User: What chemical problem does this site on a Pseudoalteromonas carbohydrate binding domain-containing protein pose for a nanobody?

Model: Its strands and loops mix acidic side chains with tyrosines, leucines and a lysine, so a binder must cover greasy surface without leaving charges stranded. All structures and binding changes here are computational predictions, not laboratory measurements.

User: Here are the sequences, each numbered sequentially rather than by an antibody scheme.

Target: MKQPKLTAGKTYNVSAWVKLSDDNTAVSPGIKLTLQIEHASTEYLELTTVINVVAGDWVKLSGTYTHSITTEESAALLYVESNELTADFHADDVSVILVEQ

Starting nanobody: QVQLQESGGGLVQAGGSLRLTCALSERTDSIRNLGWFRQPPGKEREFVASLLVSWGSTHYTDSVKGRFTISRDNAENTLYLQMNSLKTEDTAVYYCAAGRRPPGLRPEEYDYWGQGTQVTVSS

Predicted structure:
Amino acid sequence: MKQPKLTAGKTYNVSAWVKLSDDNTAVSPGIKLTLQIEHASTEYLELTTVINVVAGDWVKLSGTYTHSITTEESAALLYVESNELTADFHADDVSVILVEQ
Amino acid sequence: QVQLQESGGGLVQAGGSLRLTCALSERTDSIRNLGWFRQPPGKEREFVASLLVSWGSTHYTDSVKGRFTISRDNAENTLYLQMNSLKTEDTAVYYCAAGRRPPGLRPEEYDYWGQGTQVTVSS
Repeated sequence: MKQPKLTAGKTYNVSAWVKLSDDNTAVSPGIKLTLQIEHASTEYLELTTVINVVAGDWVKLSGTYTHSITTEESAALLYVESNELTADFHADDVSVILVEQ
Repeated sequence: QVQLQESGGGLVQAGGSLRLTCALSERTDSIRNLGWFRQPPGKEREFVASLLVSWGSTHYTDSVKGRFTISRDNAENTLYLQMNSLKTEDTAVYYCAAGRRPPGLRPEEYDYWGQGTQVTVSS
């Protein structure tokens, strides 16, 4: 999922709503919200994890991220991952919001 | 750029075992999924097994469950496929693969590929 450019030294509230799709075949999968940061290297920040997700309900995944990387060449991608390869999700209301100080 | 090289293939009788090894050219934290695929004679490349780095979970195609085990050694930057109770239908070129994001069921979800190693299971 495309994300806005992050500013060094700033903290962001990051969230997404996730629901198992009608085509999902995984039973009680775990899901994780992960922020991938591309700069001189690739970093992966696992912001939050929810286990035993059940069909029928939206689940909010949320966390905070403080961007300490000083280069303007960083790129950010937010994605949802599961411990089950057959898990299939809808994602909605993806949000990356600066925490005002 | 990560380069992958398979080894350990060969000829084995049905019921036998082989261990495939995949050496990755460099240690990198950017790899989030590791996998094995195979291409049987005259068929498309198909999924065999994967290992998800963030969860530590493993996944197998149904025809190999209980017989094959995917594993890795981070200190040696190596991926393995232990193949037990081999059958003639396991005959294929086996490829290791590495990807920067899950999932890892389909070939297009992997960014780096080895050149392949032949496994031939005779009856």

The start is our first template, meaning the best design so far. What does W55I do in the binder's CDR2?

Model: W55 nestles among target G30, I31, K32, T49, S82 and N83. The calculation strongly disfavors isoleucine and finds no reliable pose. A short, branched side chain probably cannot cover the same surface.

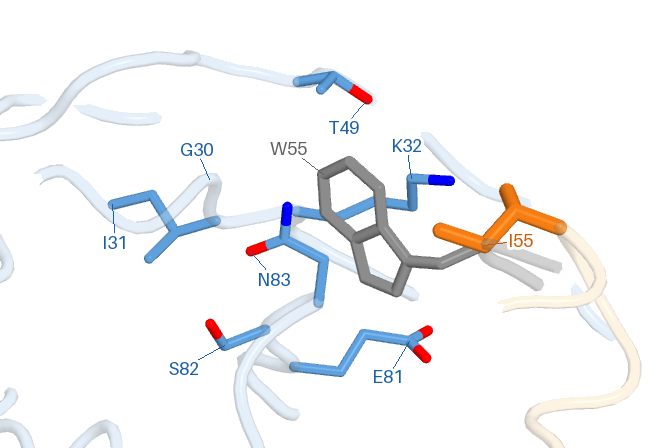
W55I overlaid on the template's pose near target K32 and N83, with the old side chain gray, the new orange and target residues blue. Dashes in these pictures mark polar contacts in a single prediction; the discussion ignores those that don't recur across predictions.

User: What about S30Y in CDR1?

Model: Binder S30 rests against target T42, and its backbone hydrogen-bonds to target Y44. The predicted effect is neutral. Tyrosine keeps both contacts, and its ring finds no new partner.

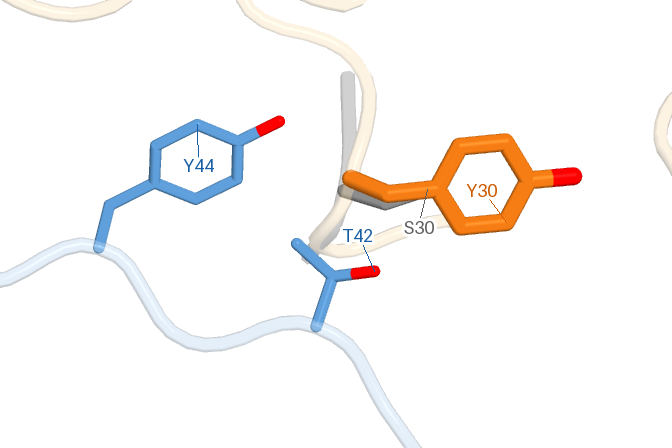
S30Y beside target T42 and Y44.

User: And W55F?

Model: This puts a smaller aromatic into the target patch around K32 and N83. The predicted effect is strongly negative, with no dependable pose. Aromatic character alone seems insufficient; tryptophan's breadth or its ring NH may matter.

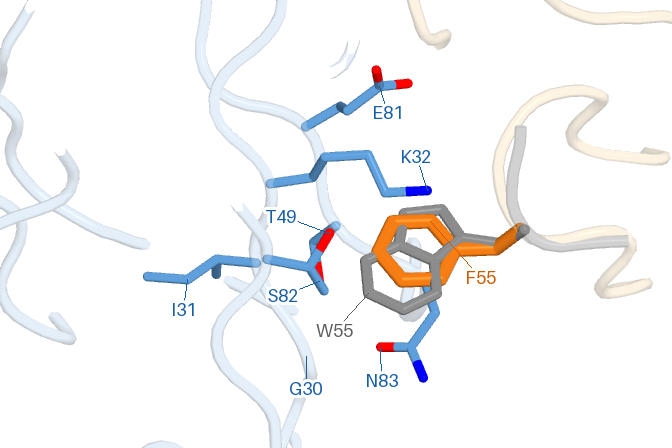
W55F near target I31, K32 and N83.

User: How does D29T fare?

Model: D29, in CDR1, only grazes target Y44. The calculation is indifferent. Threonine grazes it too, and binder R101 loses its packing on target Q36 at no evident cost.

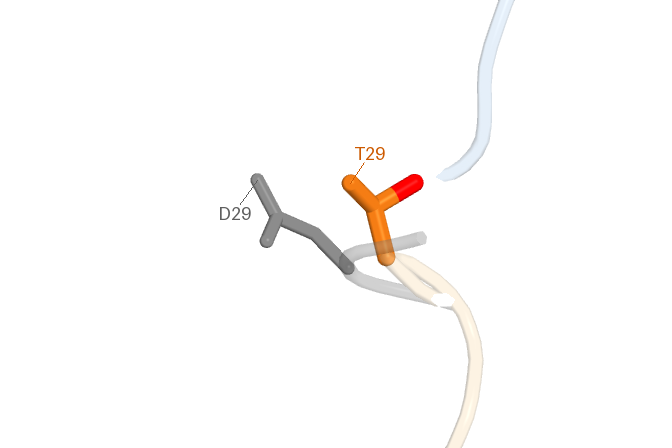
D29T, with no target residue near enough to draw.

User: What happens with N33I?

Model: This CDR1 asparagine has no consistent target contact. The change is favored by the calculation, and the design becomes the template. Isoleucine has no consistent contact either, so the interface doesn't explain the gain; it might help support the binder's loops.

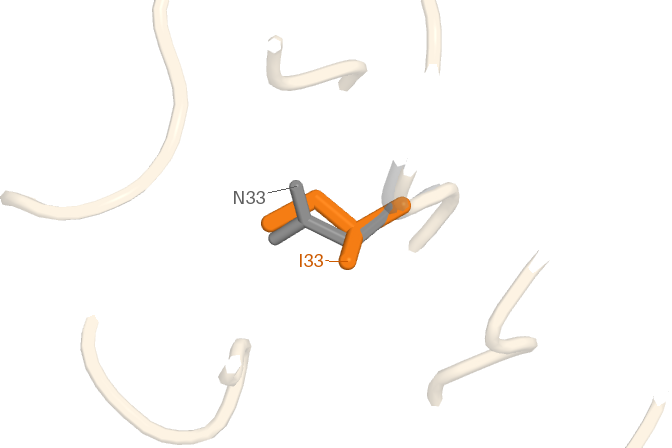
N33I, with no target residue within drawing range.

User: In CDR3, what does P102Q do?

Model: P102 lies against target Y79 and E81. The prediction hardly moves, so proline stays. Glutamine keeps E81 and trades Y79 for a hydrogen bond to the target's S82 backbone. Binder W55 gains one to the E81 backbone, while binder R100 loses one to target T42. These exchanges may cancel.

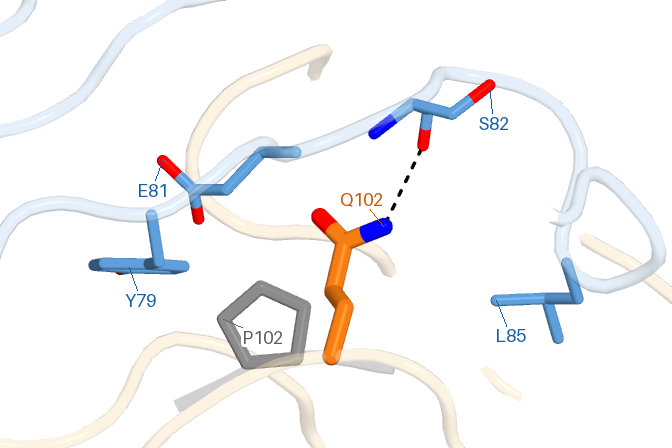
P102Q with target Y79, E81 and S82.

User: And R101L together with L105Y?

Model: In CDR3, R101 hydrogen-bonds to target Q36 and packs against Q36, L77 and Y79, while L105 brushes target L85. The pair is neither favored nor disfavored, and is not kept. L101 retains L77 and Y79, Y105 packs against L85, and binder R100 loses its T42 bond. Nonpolar contact may suffice at 101, though one change could mask the other.

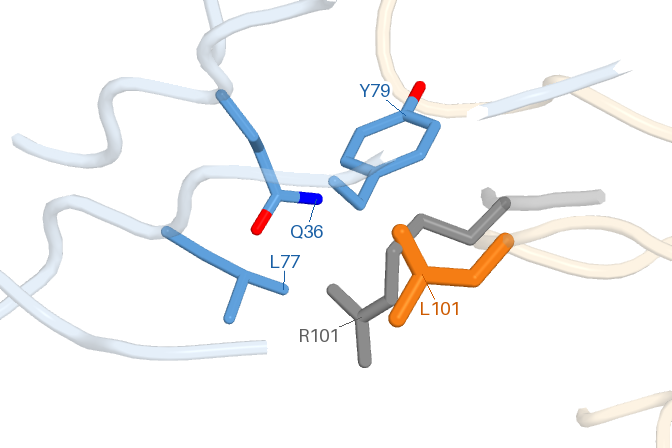
R101L beside target Q36, L77 and Y79.

User: What about W55E?

Model: The tryptophan's target neighbors include K32, a possible partner for an acid. The calculation heavily disfavors the change, and no convincing pose emerges. Any charge pairing apparently cannot replace the ring's broad packing.

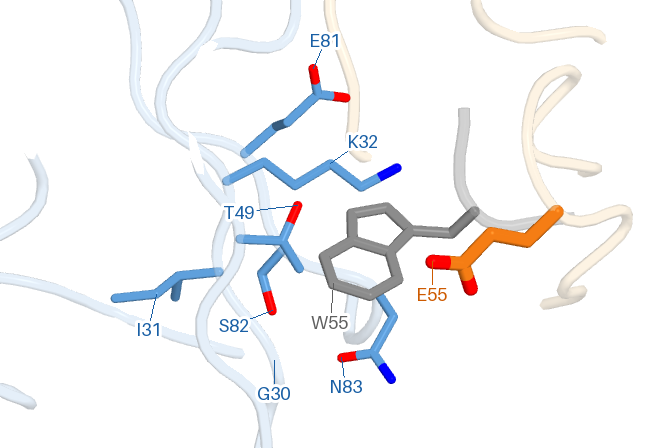
W55E overlaid on the template's pose near target K32, T49 and E81.

User: How does L52W turn out?

Model: L52, in CDR2, sits against the target loop at N83 and L85. The predicted effect is sharply negative. Without a reliable pose the cause is uncertain, but tryptophan may crowd a space that leucine already fills.

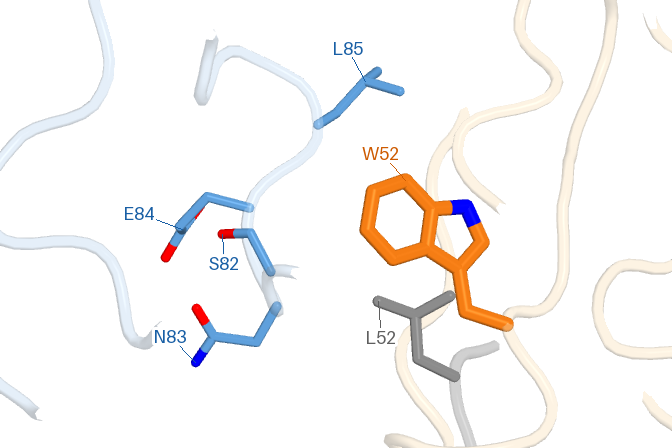
L52W beside target N83 and L85.

User: And S54M with P102L?

Model: Binder S54 hydrogen-bonds to target K32 and E46, with a backbone bond to K32 as well; P102 contacts target Y79 and E81. This design is strongly disfavored and has no trustworthy pose. Methionine may crowd a polar spot, or leucine may disturb CDR3; the pair cannot tell us which.

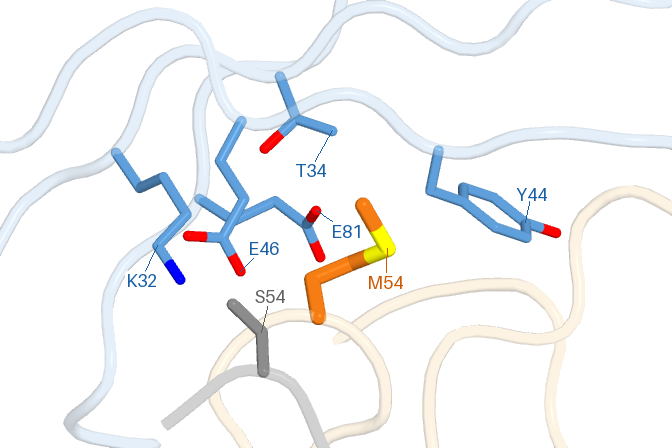
S54M near target K32, E46 and E81.

User: What does R100G do?

Model: R100, in CDR3, forms a salt bridge with target E38, a hydrogen bond to T42 and a backbone bond to Y44. The effect is predicted to be very negative, leaving no credible pose. Glycine removes the charge pair and probably loosens the loop.

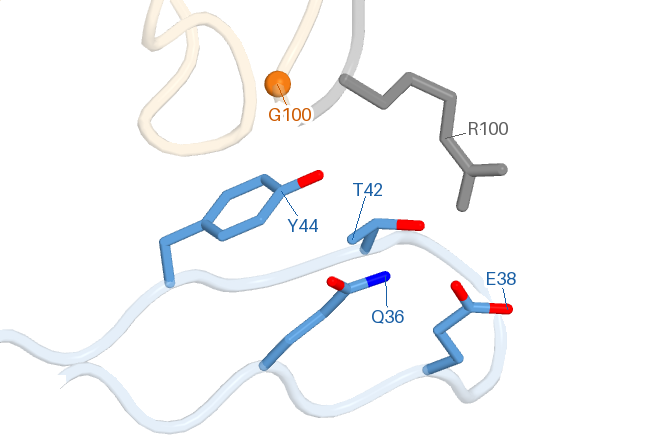
R100G near target E38, T42 and Y44.

User: How about S30D with S54G?

Model: In this template, binder S30 bonds through its backbone to target Y44, and S54 bonds to target K32 and E46. The predicted effect is positive, and both changes enter the template.

D30 keeps the Y44 bond and packs against T42, while G54 keeps only the backbone bond to K32. Binder D29 now rests on target S41 and bonds to the T42 backbone, W55 bonds to the target's E81 backbone, and R100 loses its T42 bond. CDR1 and CDR2 may seat better, but neither change can be credited alone.

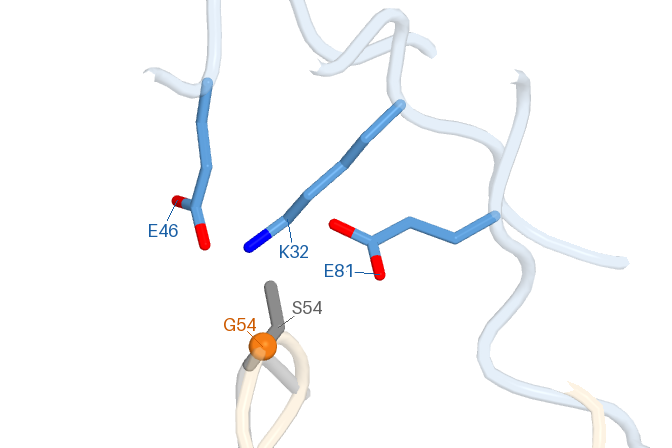
S54G beside target K32, E46 and E81.

User: On that template, what about W55F with L105Y?

Model: W55 now has its E81 backbone bond as well as its packing, and L105 lies against target L85. The calculation strongly disfavors the pair and cannot place the binder reliably. W55F is the likelier cause, since it does the same alone, whereas L105Y is tolerated alongside R101L.

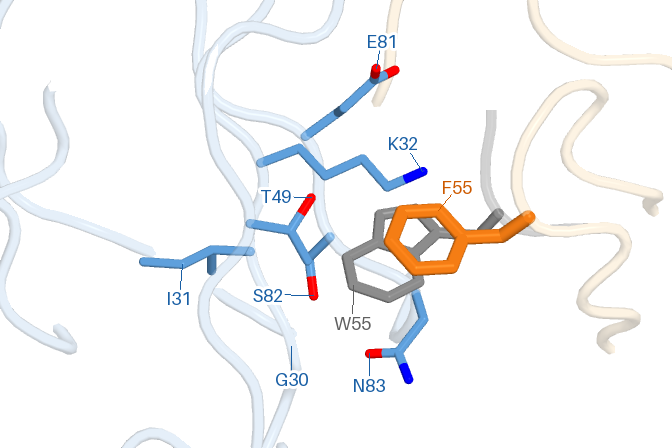
W55F overlaid on the template's pose near target K32, E81 and N83.

User: And R32Y?

Model: The binder's R32, in CDR1, lies against target Y44 and forms salt bridges with E46 and E81. The predicted effect is severely negative, and no firm pose remains. Tyrosine could offer packing, but presumably cannot balance those neighboring acids.

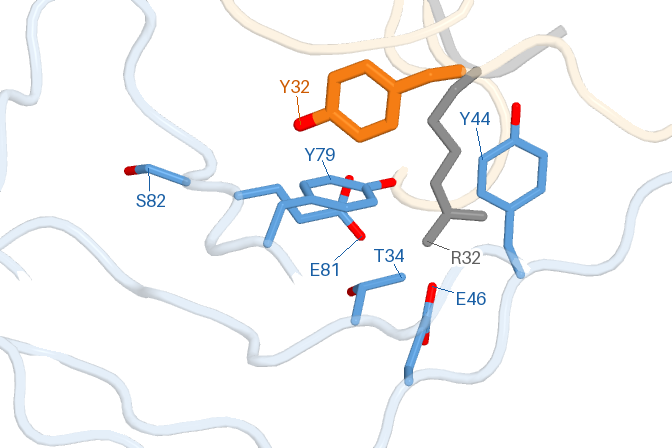
R32Y overlaid on the template's pose among target Y44, E46 and E81.

User: What comes of S50A?

Model: S50, in CDR2, only skims target L85. The calculation favors alanine, which joins the template. The contact stays just as light, so it doesn't account for the gain. Shedding a hydroxyl may suit the nonpolar surroundings.

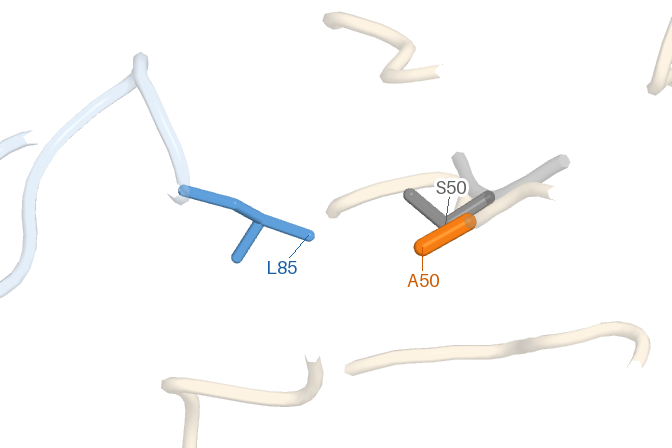
S50A near target L85.

User: What about R100F?

Model: Binder R100 still pairs with target E38 and bonds through its backbone to Y44. Phenylalanine is heavily disfavored. The backbone bond survives, but the salt bridge is gone. Taken with the glycine result, this suggests that the position needs charge rather than mere bulk.

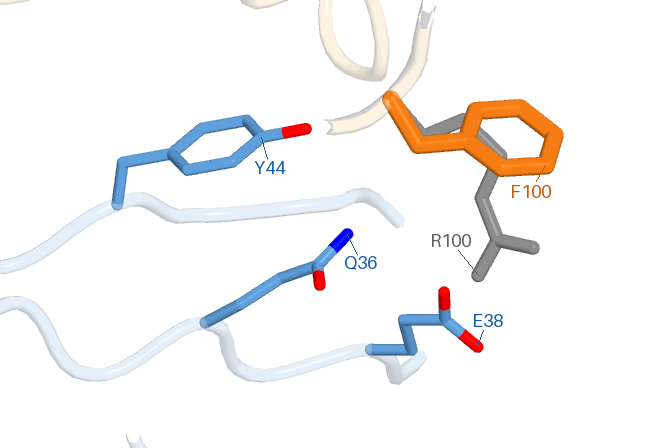
R100F beside target Q36, E38 and Y44.

User: And D29L?

Model: Binder D29 now packs against target S41 and hydrogen-bonds to the T42 backbone. The predicted effect is strongly negative. Leucine loses both contacts and only brushes T42 and Y44. Threonine's earlier neutrality may reflect its small, polar side chain, or a template in which D29 lacks these contacts.

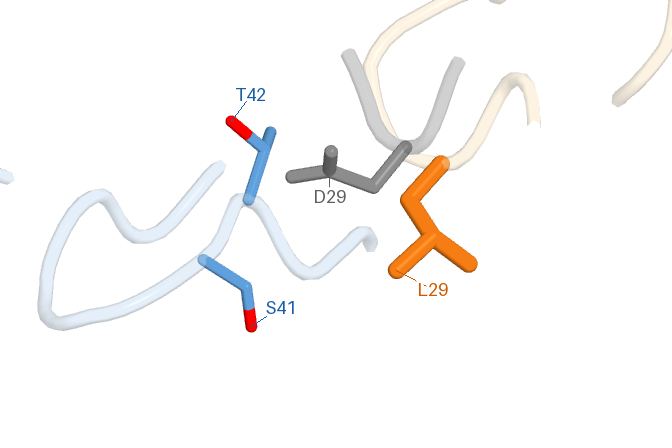
D29L near target S41 and T42.

User: How does D30F fare?

Model: Binder D30 touches target T42 and bonds through its backbone to Y44. The change is disfavored by the calculation. Phenylalanine keeps both contacts, so they don't explain the drop. Since tyrosine is a neutral replacement for serine earlier, losing aspartate or polarity may matter more than adding a ring.

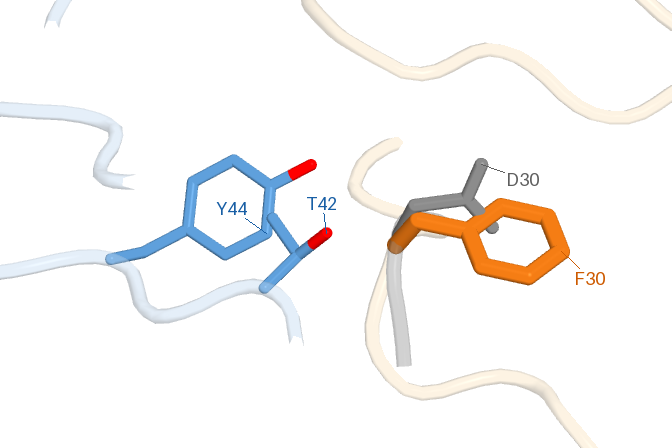
D30F beside target T42 and Y44.

User: What does P103L do?

Model: P103, in CDR3, makes only glancing contact with target L85. The predicted effect is negative. Leucine's contact is equally faint, but binder R32 loses its salt bridge to target E81 and G54 its bond to target K32. Binder W55 trades its E81 backbone bond for bonds to the E81 side chain and S82 backbone. Proline probably holds a loop shape that supports the wider interface.

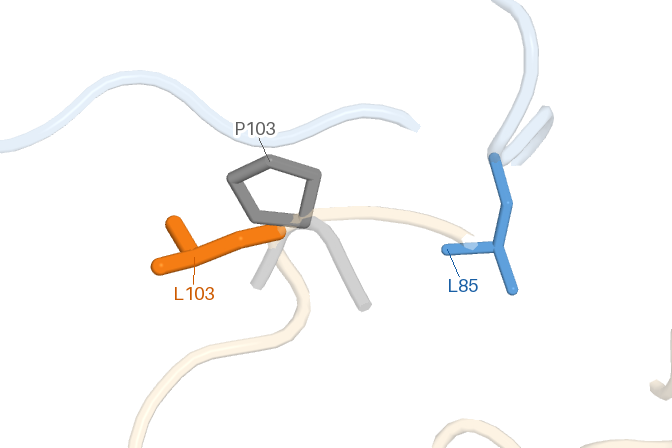
P103L near target L85.

User: Which design comes out best overall?

Model: The template carrying S30D, N33I, S50A and S54G is very strongly favored over the start, with a confidently predicted interface. In this model, binder I33 and framework F47 also pack against target L85.

Final nanobody: QVQLQESGGGLVQAGGSLRLTCALSERTDDIRILGWFRQPPGKEREFVAALLVGWGSTHYTDSVKGRFTISRDNAENTLYLQMNSLKTEDTAVYYCAAGRRPPGLRPEEYDYWGQGTQVTVSS

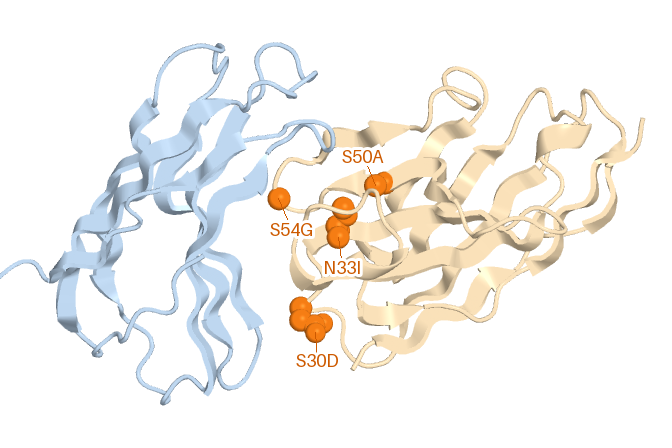
The final complex, with the target pale blue, the binder pale orange and side chains that differ from the start as orange spheres.

User: So what does this target want from a binder?

Model: The predictions favor tryptophan at binder position 55, spread over the target patch around K32 and N83, and arginines at 32 and 100, meeting target E46 and E81, and E38, respectively. Around target L85 they favor modest nonpolar side chains: L52, I33 and A50. They also favor D29 bonding to the target's T42 backbone, D30 and G54 as a pair, and proline at 103. Binder positions 101, 102 and 105 appear to allow some variation.

The calculation argues against shrinking W55, removing the charge at 32 or 100, enlarging L52 to tryptophan, or replacing the aspartates at 29 and 30 with greasy residues.